# Meeting a Strand Edge: A Minibinder Against a Methyltransferase

## The chemical problem

The target was a class I SAM-dependent methyltransferase from Actinomycetes, and the sequence shown may be only one domain of it. Its binding site sets a mixed problem. One part is the edge of a β-strand, whose backbone can pair with a strand from a partner. Beside it lies a helix with greasy side chains and a few charged ones, and farther along sit aromatic residues. A binder has to satisfy backbone hydrogen bonds, cover nonpolar surface and place its charges sensibly, all in one pose.

Target sequence: MTARYDGQAEWYDDYIGPSASTNISWIVDLLGPGDGLCLDVGCGTGLYLEAIRSTGRTVIGLDRSADQLRRARDRDHAPLLQADATMLPFAPGTFATVTALWVSTDIDDFAGLVEEAARVLLPGGMLLFYGVHPCFNGPQSVFEKVSLTR

Starting minibinder, 71 residues: MTEEEYKKKLPGKNVYSMEDEDDPNLIMFGVGENGELSEEEKKEFKEIYKIAKEVKKKYPDKLKIIIIEYN

Co-folded model of the target and the binder:
């Protein structure tokens, strides 16, 4: 049972469902109660939208994948936008909270995401980034040496 | 919420942080599921930390918490 990512929105949900449900619990704890607008960057199929809303926030989801957003619309009624996380289509100082949950980026996209999150956050606003370590775009030999240290 | 309070909410994880540099408005953790971060993982985390600090210089009243999962 293997499927390509483009057609994988349903498979992705099935694959990570149990892990996502476990992580939802303490992601909510990390966020804590709050209010105001929250942008969930890289929302995927919308797994965290209801959990974020349960903290008291008004959540908007954002992802670059139309396939992921189609599945998110079936799951949740939050507003959804298709956009690049490194070029957010919002004015500075729009959100009280930005979340980026279980996102995976290369190092340049990480930098761009953090920069854009900071720009669109209100003063004192919160970014909660929880993701897999970024991929470095360094020389191939650097990565091979890391692998060979096993 | 303080760095130590956030750390308590990461159940069962091995946590690496850059506490000695503190900016109380930027909390960054490298977390390992299966053990402490290796020296190479710590080195990578320090590079990610530098990136976040550069953004923090531009936006000193923003950014709160960044958690990076390893192993």
């Amino acid at each position: 049972m293997t499927a390509r990512y483009d057609g994988q929105a349903e498979w992705y949900d099935d694959y990570i469902g149990p892990s996502a449900s476990t992580n939802i619990s303490w992601i909510v704890d990390l966020l804590g109660p709050g209010d105001g607008l929250c942008l969930d960057v890289g929302c995927g199929t919308g797994l965290y939208l209801e959990a974020i809303r349960s903290t008291g926030r008004t959540v908007i989801g954002l992802d670059r994948s139309a396939d992921q957003l189609r599945r998110a619309r079936d799951r949740d009624h939050a507003p959804l936008l298709q956009a690049d996380a490194t070029m957010l289509p919002f004015a500075p100082g729009t959100f009280a909270t930005v979340t980026a949950l279980w996102v995976s980026t290369d190092i340049d996209d990480f930098a761009g995401l953090v920069e854009e999150a900071a720009r669109v956050l209100l003063p004192g606003g919160m970014l909660l980034f929880y993701g897999v370590h970024p991929c470095f775009n360094g020389p191939q030999s650097v990565f091979e040496k890391v692998s060979l240290t096993r | 919420m303080t760095e130590e309070e956030y750390k308590k909410k990461l159940p069962g994880k091995n946590v690496y942080s850059m506490e000695d540099e503190d900016d109380p408005n930027l909390i960054m953790f490298g977390v390992g599921e299966n053990g402490e971060l290796s020296e190479e993982e710590k080195k990578e985390f320090k590079e990610i930390y530098k990136i976040a600090k550069e953004v923090k210089k531009k936006y000193p009243d923003k950014l709160k918490i960044i958690i990076i999962e390893y192993n």

Every structure and every ranking described here was computed, not measured in a laboratory.

In the starting model, the binder's strand 3 (residues 63 to 70) paired with target residues 127 to 133. Its helix 2 lay against the target helix containing Phe110, Val114 and Glu115. Its helix 1 and the loop after it met Trp26, Asp29 and Leu30. This was the first baseline. Each design below carried two edits and was compared with the baseline of its moment.

## The binder's strand 3 and its surroundings

The first design combined L63I, at the start of strand 3, with Y70F, at its end. It ranked about level with the baseline, which stayed as it was. Leu63 had packed on the target's Val114, Ala118 and Leu127; Ile63 packed on Gly124 and Met126 and gained backbone pairing with Gly125 and Leu127. Phe70 stayed against His133, as Tyr70 had. Both edits kept a nonpolar or aromatic character, which may be why little changed.

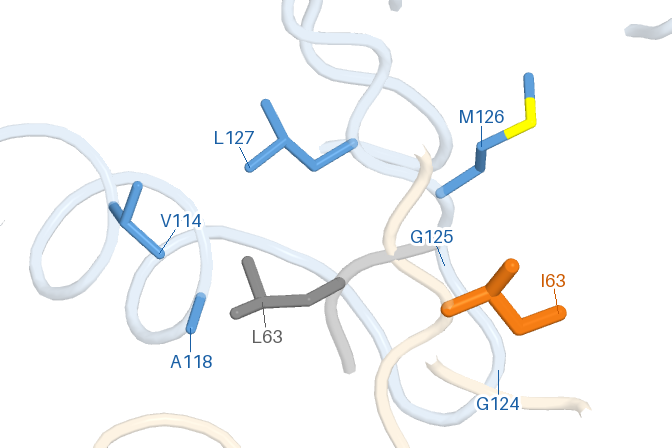
L63I beside target residues Val114, Ala118, Gly124, Gly125, Met126 and Leu127, with the old side chain in gray, the new one in orange and the target's residues in blue. Dashes in these pictures mark polar contacts in a single prediction; the description keeps to bonds found in a majority of the models.

The second design joined I48H in helix 2 to I67V in strand 3. Together they were predicted to be neutral, and the baseline was kept. Ile48 had packed on Phe110 and Pro134 of the target. His48 kept Phe110, added Thr105 and Ile107, and hydrogen-bonded to the backbone of Thr105. Val67 preserved both the backbone pairing with Phe129 and Gly131 and the packing on Tyr130, as might be expected of a slightly smaller nonpolar side chain.

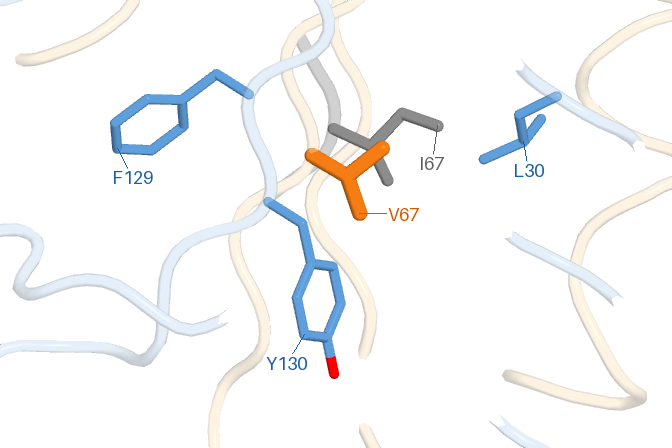
I67V beside target residues Leu30, Phe129 and Tyr130.

The third design carried Y59A, in the loop before strand 3, and I68M, within the strand. It ranked lower, so the baseline did not change. Tyr59 had packed on the target's Ala118 and Arg119, whereas Ala59 made only slight contact with Ala118, plausibly because it is so much smaller. Ile68 had packed on Phe129 and His133; Met68 packed on Tyr130 and paired with Phe129 and Gly131. The whole pose differed, so the loss cannot be assigned to either edit.

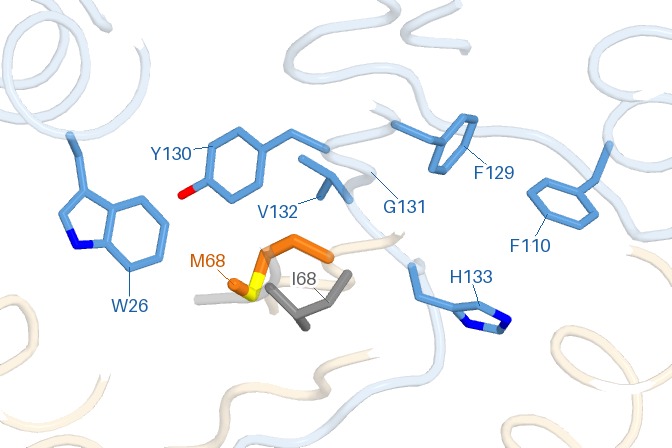
I68M beside target residues Trp26, Phe110, Phe129, Tyr130, Gly131, Val132 and His133.

## Helix 2 and the loops

The fourth design placed V55K in helix 2 alongside Y59T in the following loop. The pair was predicted to be strongly deleterious, and the baseline stood. Val55 had packed on Val114 and Glu115, and Tyr59 on Ala118 and Arg119. The model of the variant was too uncertain to show what replaced those contacts. Putting a charge beside nonpolar Val114 may have hurt, but Glu115 could have welcomed a lysine, so the cause stays open.

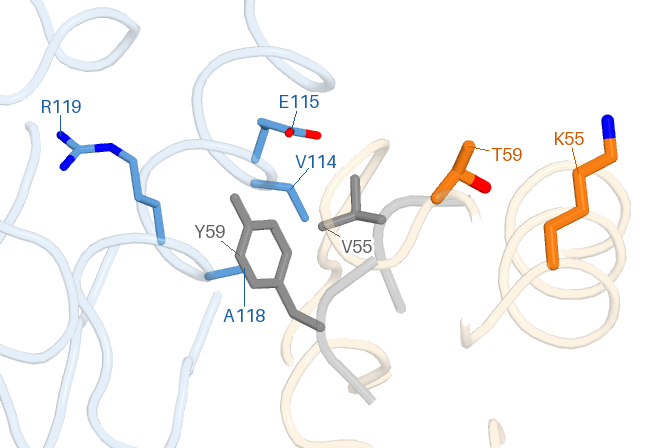
V55K and Y59T, laid onto the earlier design's pose, near target residues Val114, Glu115, Ala118 and Arg119.

The fifth design brought together K13R, in the loop after helix 1, and V31P, in strand 2. It ranked far lower and was not carried forward. Lys13 had packed on the target's Trp26 and hydrogen-bonded to Tyr130; Arg13 kept only the packing. Val31 had no steady target contact, while Pro31 packed on Phe143. The pose shifted, and Lys62 lost its contacts with Ala118. Proline cannot donate a backbone hydrogen bond and often disrupts strands, so V31P may have disturbed the binder itself.

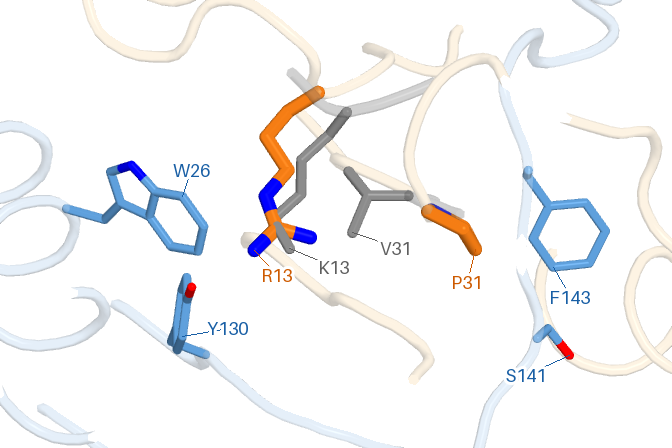
K13R and V31P beside target residues Trp26, Tyr130, Ser141 and Phe143.

## The middle of strand 3

The sixth design held V31A in strand 2 and I65E in the middle of strand 3. The combination was predicted to be severely harmful, leaving the baseline in place. Ile65 had packed on the target's Leu128 while its backbone paired with Leu127 and Phe129. With glutamate there, no reliable pose emerged. A negative charge in such nonpolar surroundings is a likely culprit, although V31A was not separated from it.

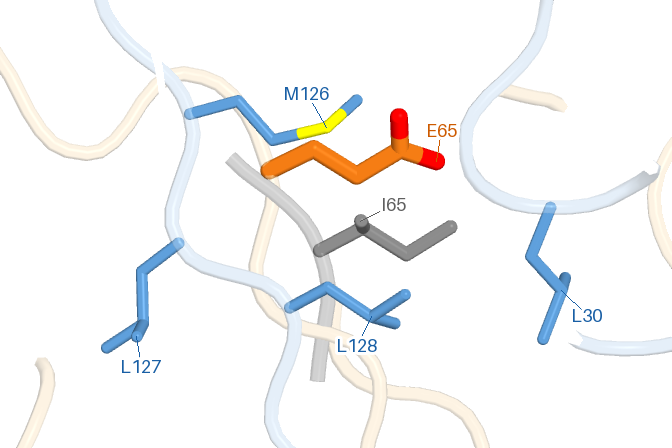
I65E beside target residues Leu30, Met126, Leu127 and Leu128.

The seventh design set E44I, in helix 2, beside I66N, in strand 3. Its ranking fell far below the baseline, which remained. Ile66 had packed on Phe110, Leu127 and Phe129. Asn66 kept the backbone pairing with Leu127 and Phe129 but lost that packing, consistent with a polar side chain suiting a greasy pocket poorly. Residue 44 moved from Phe136 to Cys135, and the pose shifted. The two edits were again inseparable.

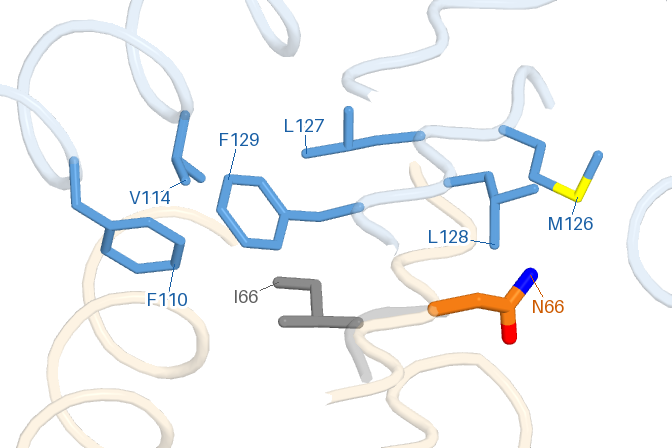
I66N beside target residues Phe110, Val114, Met126, Leu127, Leu128 and Phe129.

## Helix 1 and the loop after it

The eighth design carried K9H and K13R. The two were predicted to be harmless together, and the baseline stayed. His9 packed on the target's Asp29 and Leu30, just as Lys9 had. Arg13 had only slight contact with Trp26 and Tyr130, so the hydrogen bond from Lys13 to Tyr130 seems not to have been essential. Because K13R was tolerated here, V31P became the likelier source of the fifth design's large loss.

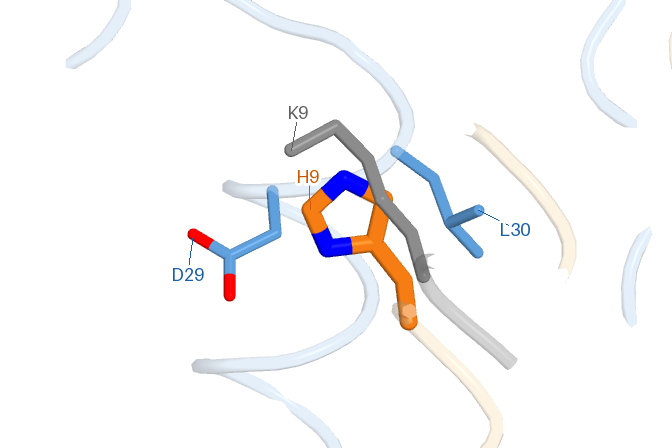
K9H beside target residues Asp29 and Leu30.

## Where strand 3 begins

The ninth design changed two neighbors, L63I and K64L. It ranked far higher and became the new baseline, carrying both edits forward. Ile63 paired through its backbone with the target's Gly125 and Leu127 and packed on Met126. Residue 64 moved from Met126, where Lys64 had packed, to Leu127. L63I had changed little in the first design, so K64L probably brought most of the predicted gain, perhaps because leucine suits a nonpolar neighbor better than a charged lysine does.

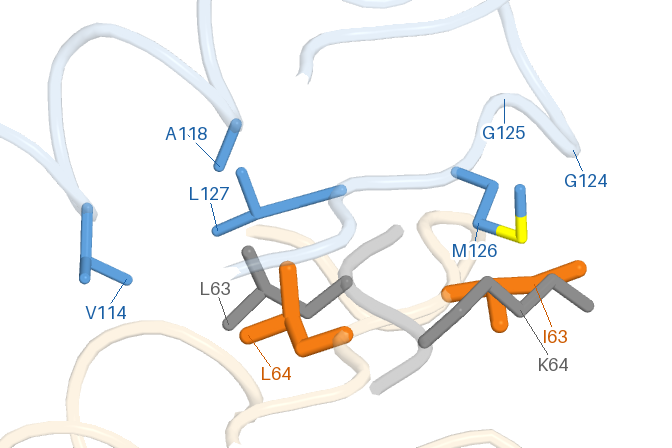
L63I and K64L beside target residues Val114, Ala118, Gly124, Gly125, Met126 and Leu127.

The tenth design put Y59E and D61E into the loop leading to strand 3. It ranked on a par with the baseline, which was retained. Glu59 kept the contact with Ala118 but not the one with Arg119. Glu61 still packed on Pro123 and paired through its backbone with Gly124, in line with its having the same charge as aspartate. An aromatic side chain at 59 therefore did not appear to be required.

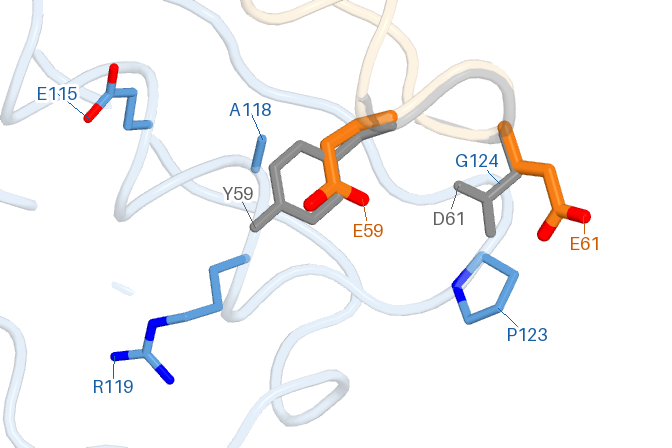
Y59E and D61E beside target residues Glu115, Ala118, Arg119, Pro123 and Gly124.

The eleventh design united K58V, at the end of helix 2, with I63A. These edits were predicted to be neutral, and no change was carried forward. Lys58 had formed a salt bridge with the target's Glu115; Val58 made no steady contact, yet the ranking held. Ala63 kept the pairing with Gly125 and Leu127 and the packing on Met126, which suggests that the backbone mattered more here than the size of the side chain.

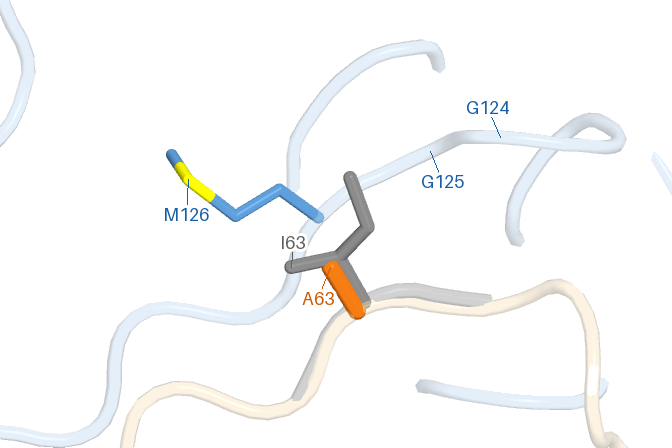
I63A beside target residues Gly124, Gly125 and Met126.

## The first loop and helix 2 together

The twelfth design introduced L10F, in the loop after helix 1, and brought back I48H. The pair was predicted to be beneficial, by a plain margin, and both edits joined the baseline. Leu10 had lacked a steady contact, whereas Phe10 packed on the target's Trp26 and Tyr130, a natural match between aromatic residues. His48 again hydrogen-bonded to the backbone of Thr105 and packed on Ile107 and Phe110. I48H had been neutral in the second design, so L10F is the likelier contributor, though it was never tried alone.

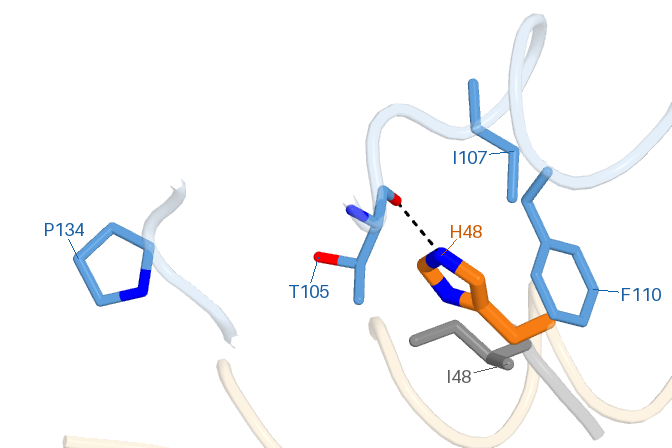
I48H beside target residues Thr105, Ile107, Phe110 and Pro134.

The thirteenth design added A52V, in helix 2, and Y70P, at the end of strand 3. It ranked lower, and the baseline was left alone. Val52 packed on Phe110, which Ala52 had scarcely reached, but Pro70 lost most of Tyr70's contact with His133. The pose shifted, and His48 lost its hydrogen bond to Thr105. A proline beside the paired strand may have been disruptive, but A52V could have contributed.

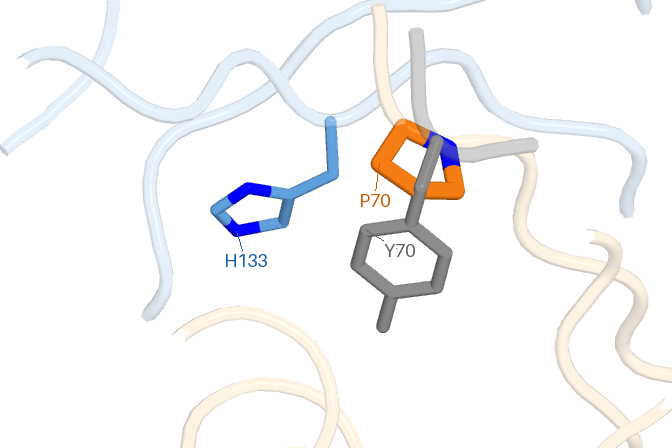
Y70P beside target residue His133, with the old binder laid onto the new pose.

## Strand 3 from end to end

The fourteenth design contained Y59W and I63E. No meaningful change in rank was predicted, so the baseline persisted. Trp59 packed on Ala118 and Arg119 as Tyr59 had. Even with a charged side chain, Glu63 kept its backbone pairing with Gly125 and Leu127 and its contact with Met126, which points to a forgiving position.

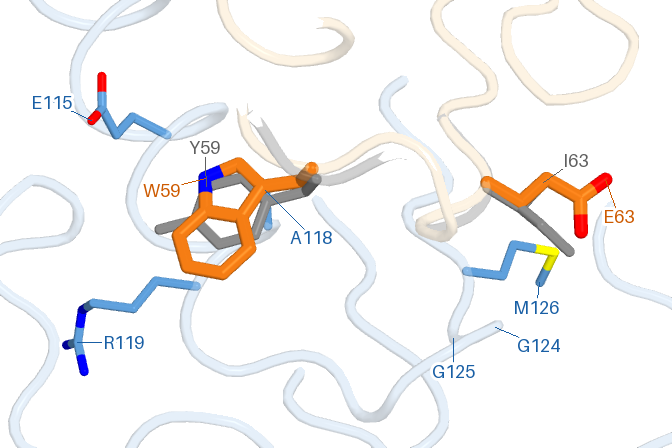
Y59W and I63E beside target residues Glu115, Ala118, Arg119, Gly124, Gly125 and Met126.

The fifteenth design coupled L64F with E69T. This pair was predicted to be deleterious, and the baseline was unchanged. Phe64 touched more of the target than Leu64 had, adding Val114 and Ala118 to Leu127. Thr69 kept its backbone pairing with Gly131 and His133 but gave up the hydrogen bond from Glu69 to Tyr130. Phe10 also lost Tyr130. The drop could stem from the larger ring at 64, the missing carboxylate at 69, or both.

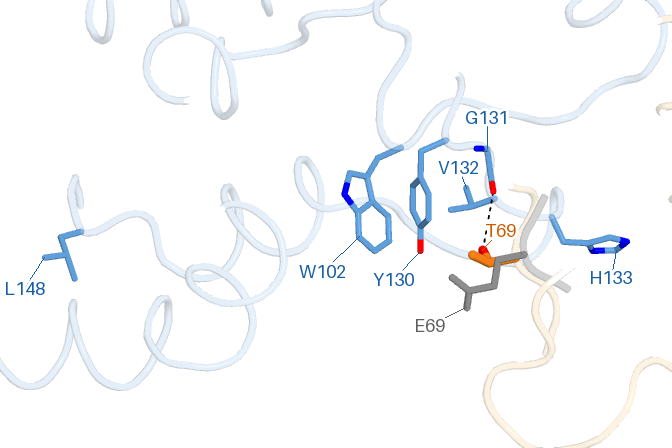
E69T beside target residues Trp102, Tyr130, Gly131, Val132, His133 and Leu148.

The sixteenth design bore I63S and Y70K. Its rank matched the baseline's, and neither edit was kept. Ser63 preserved every contact recorded for Ile63. Lys70 had little contact with His133, so the packing from Tyr70 seemed to matter little to the prediction.

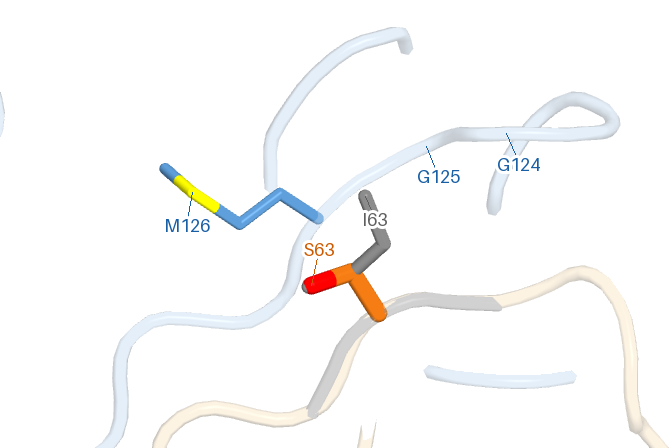
I63S beside target residues Gly124, Gly125 and Met126.

The seventeenth design had I63V and Y70F. Both were predicted to be harmless, and the baseline held. Val63 maintained the pairing with Gly125 and Leu127, and Phe70 still packed on His133. These conservative changes left the local contacts as they were.

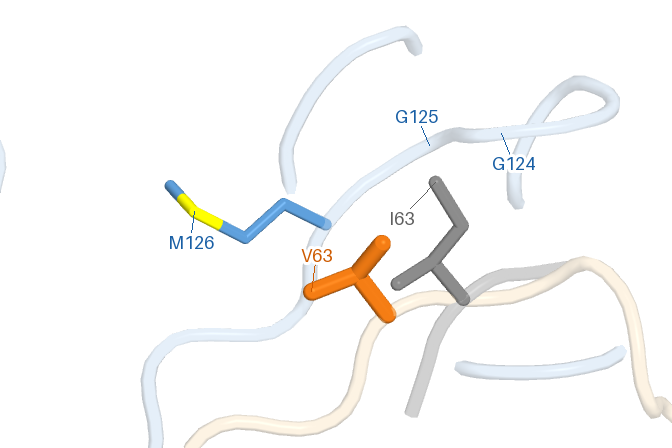
I63V beside target residues Gly124, Gly125 and Met126.

The eighteenth design repeated I63V, now with L64K. It ranked far lower, and the baseline was preserved. Since I63V had just proved neutral, the loss points to Lys64. That lysine still packed on Leu127, so the local contact alone does not explain the result. The pose shifted, however, and His48 lost its hydrogen bond to Thr105, while Ile66 lost Val114 and Ile68 lost Thr105.

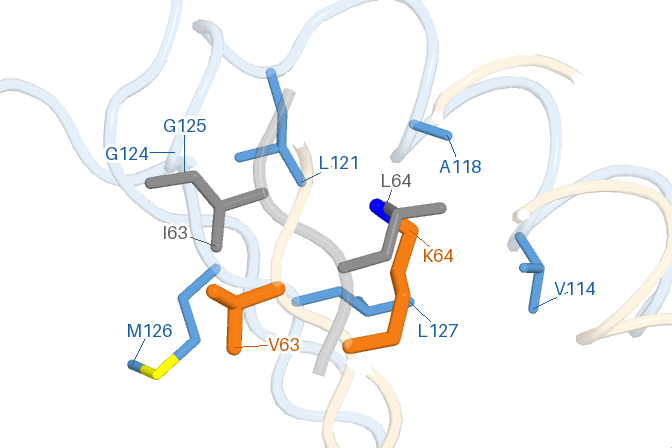
I63V and L64K beside target residues Val114, Ala118, Leu121, Gly124, Gly125, Met126 and Leu127.

## The outer turns of helix 2

The nineteenth design comprised E44K and E47D. It was predicted to be neutral, and neither edit was adopted. Glu44 had hydrogen-bonded to the target's His133; Lys44 did the same and also packed on it. Asp47, like Glu47, had only marginal contact with Ile107, so shortening that side chain had little to disturb.

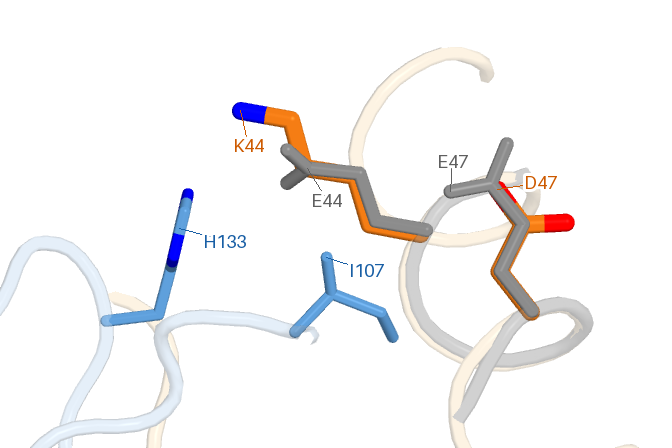
E44K and E47D beside target residues Ile107 and His133.

## The finished interface

The best design overall was the baseline set by the twelfth design, with L10F, I48H, L63I and K64L. It ranked far above the starting design, and its predicted interface was confident. Whether it binds in reality is unknown.

Final sequence: MTEEEYKKKFPGKNVYSMEDEDDPNLIMFGVGENGELSEEEKKEFKEHYKIAKEVKKKYPDKILIIIIEYN

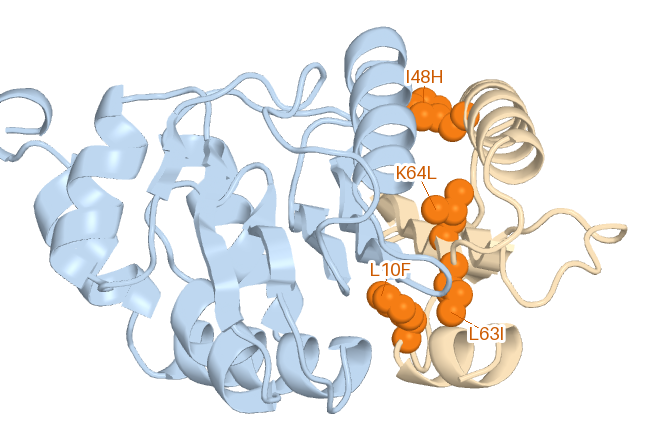
The whole final complex, with the target in pale blue, the binder in pale orange and the side chains that differ from the start as orange spheres.

## What this target wants from a binder

The predictions favor a binder strand that pairs with the target's edge strand and keeps nonpolar side chains at its core. Position 64 gave the clearest lesson: leucine was favored, and a return to lysine was predicted to be costly. Phenylalanine there remains unresolved, because it came with E69T. Isoleucine is the safer choice at 65 and 66, where glutamate and asparagine each appeared in a design that ranked far lower, though always with a second edit. At 67, valine served as well as isoleucine.

Position 63 asks mainly for backbone pairing. Isoleucine, valine, alanine, serine and glutamate all seemed acceptable, which makes it a place to adjust other properties. Position 70 tolerated phenylalanine and lysine, but proline is best avoided there and at 31, with the caution that each proline had a partner edit.

Around the strand, an aromatic residue at 10 is favored to meet Trp26 and Tyr130, and histidine at 48 is a reasonable companion that can reach the backbone of Thr105. Valine at 55 is worth keeping against Val114, since the one design with lysine there fared very badly, although Y59T was also present. Position 59 accepted tryptophan and glutamate, while alanine and threonine appeared only in losing pairs. The salt bridge from Lys58 to Glu115 looked dispensable. Glu69, with its hydrogen bond to Tyr130, is prudent to retain until its replacement is examined alone.

The broader lesson is to protect the shared pose first. On this target, large predicted losses often came with a shifted or uncertain pose, even when a new side chain still touched its old neighbor.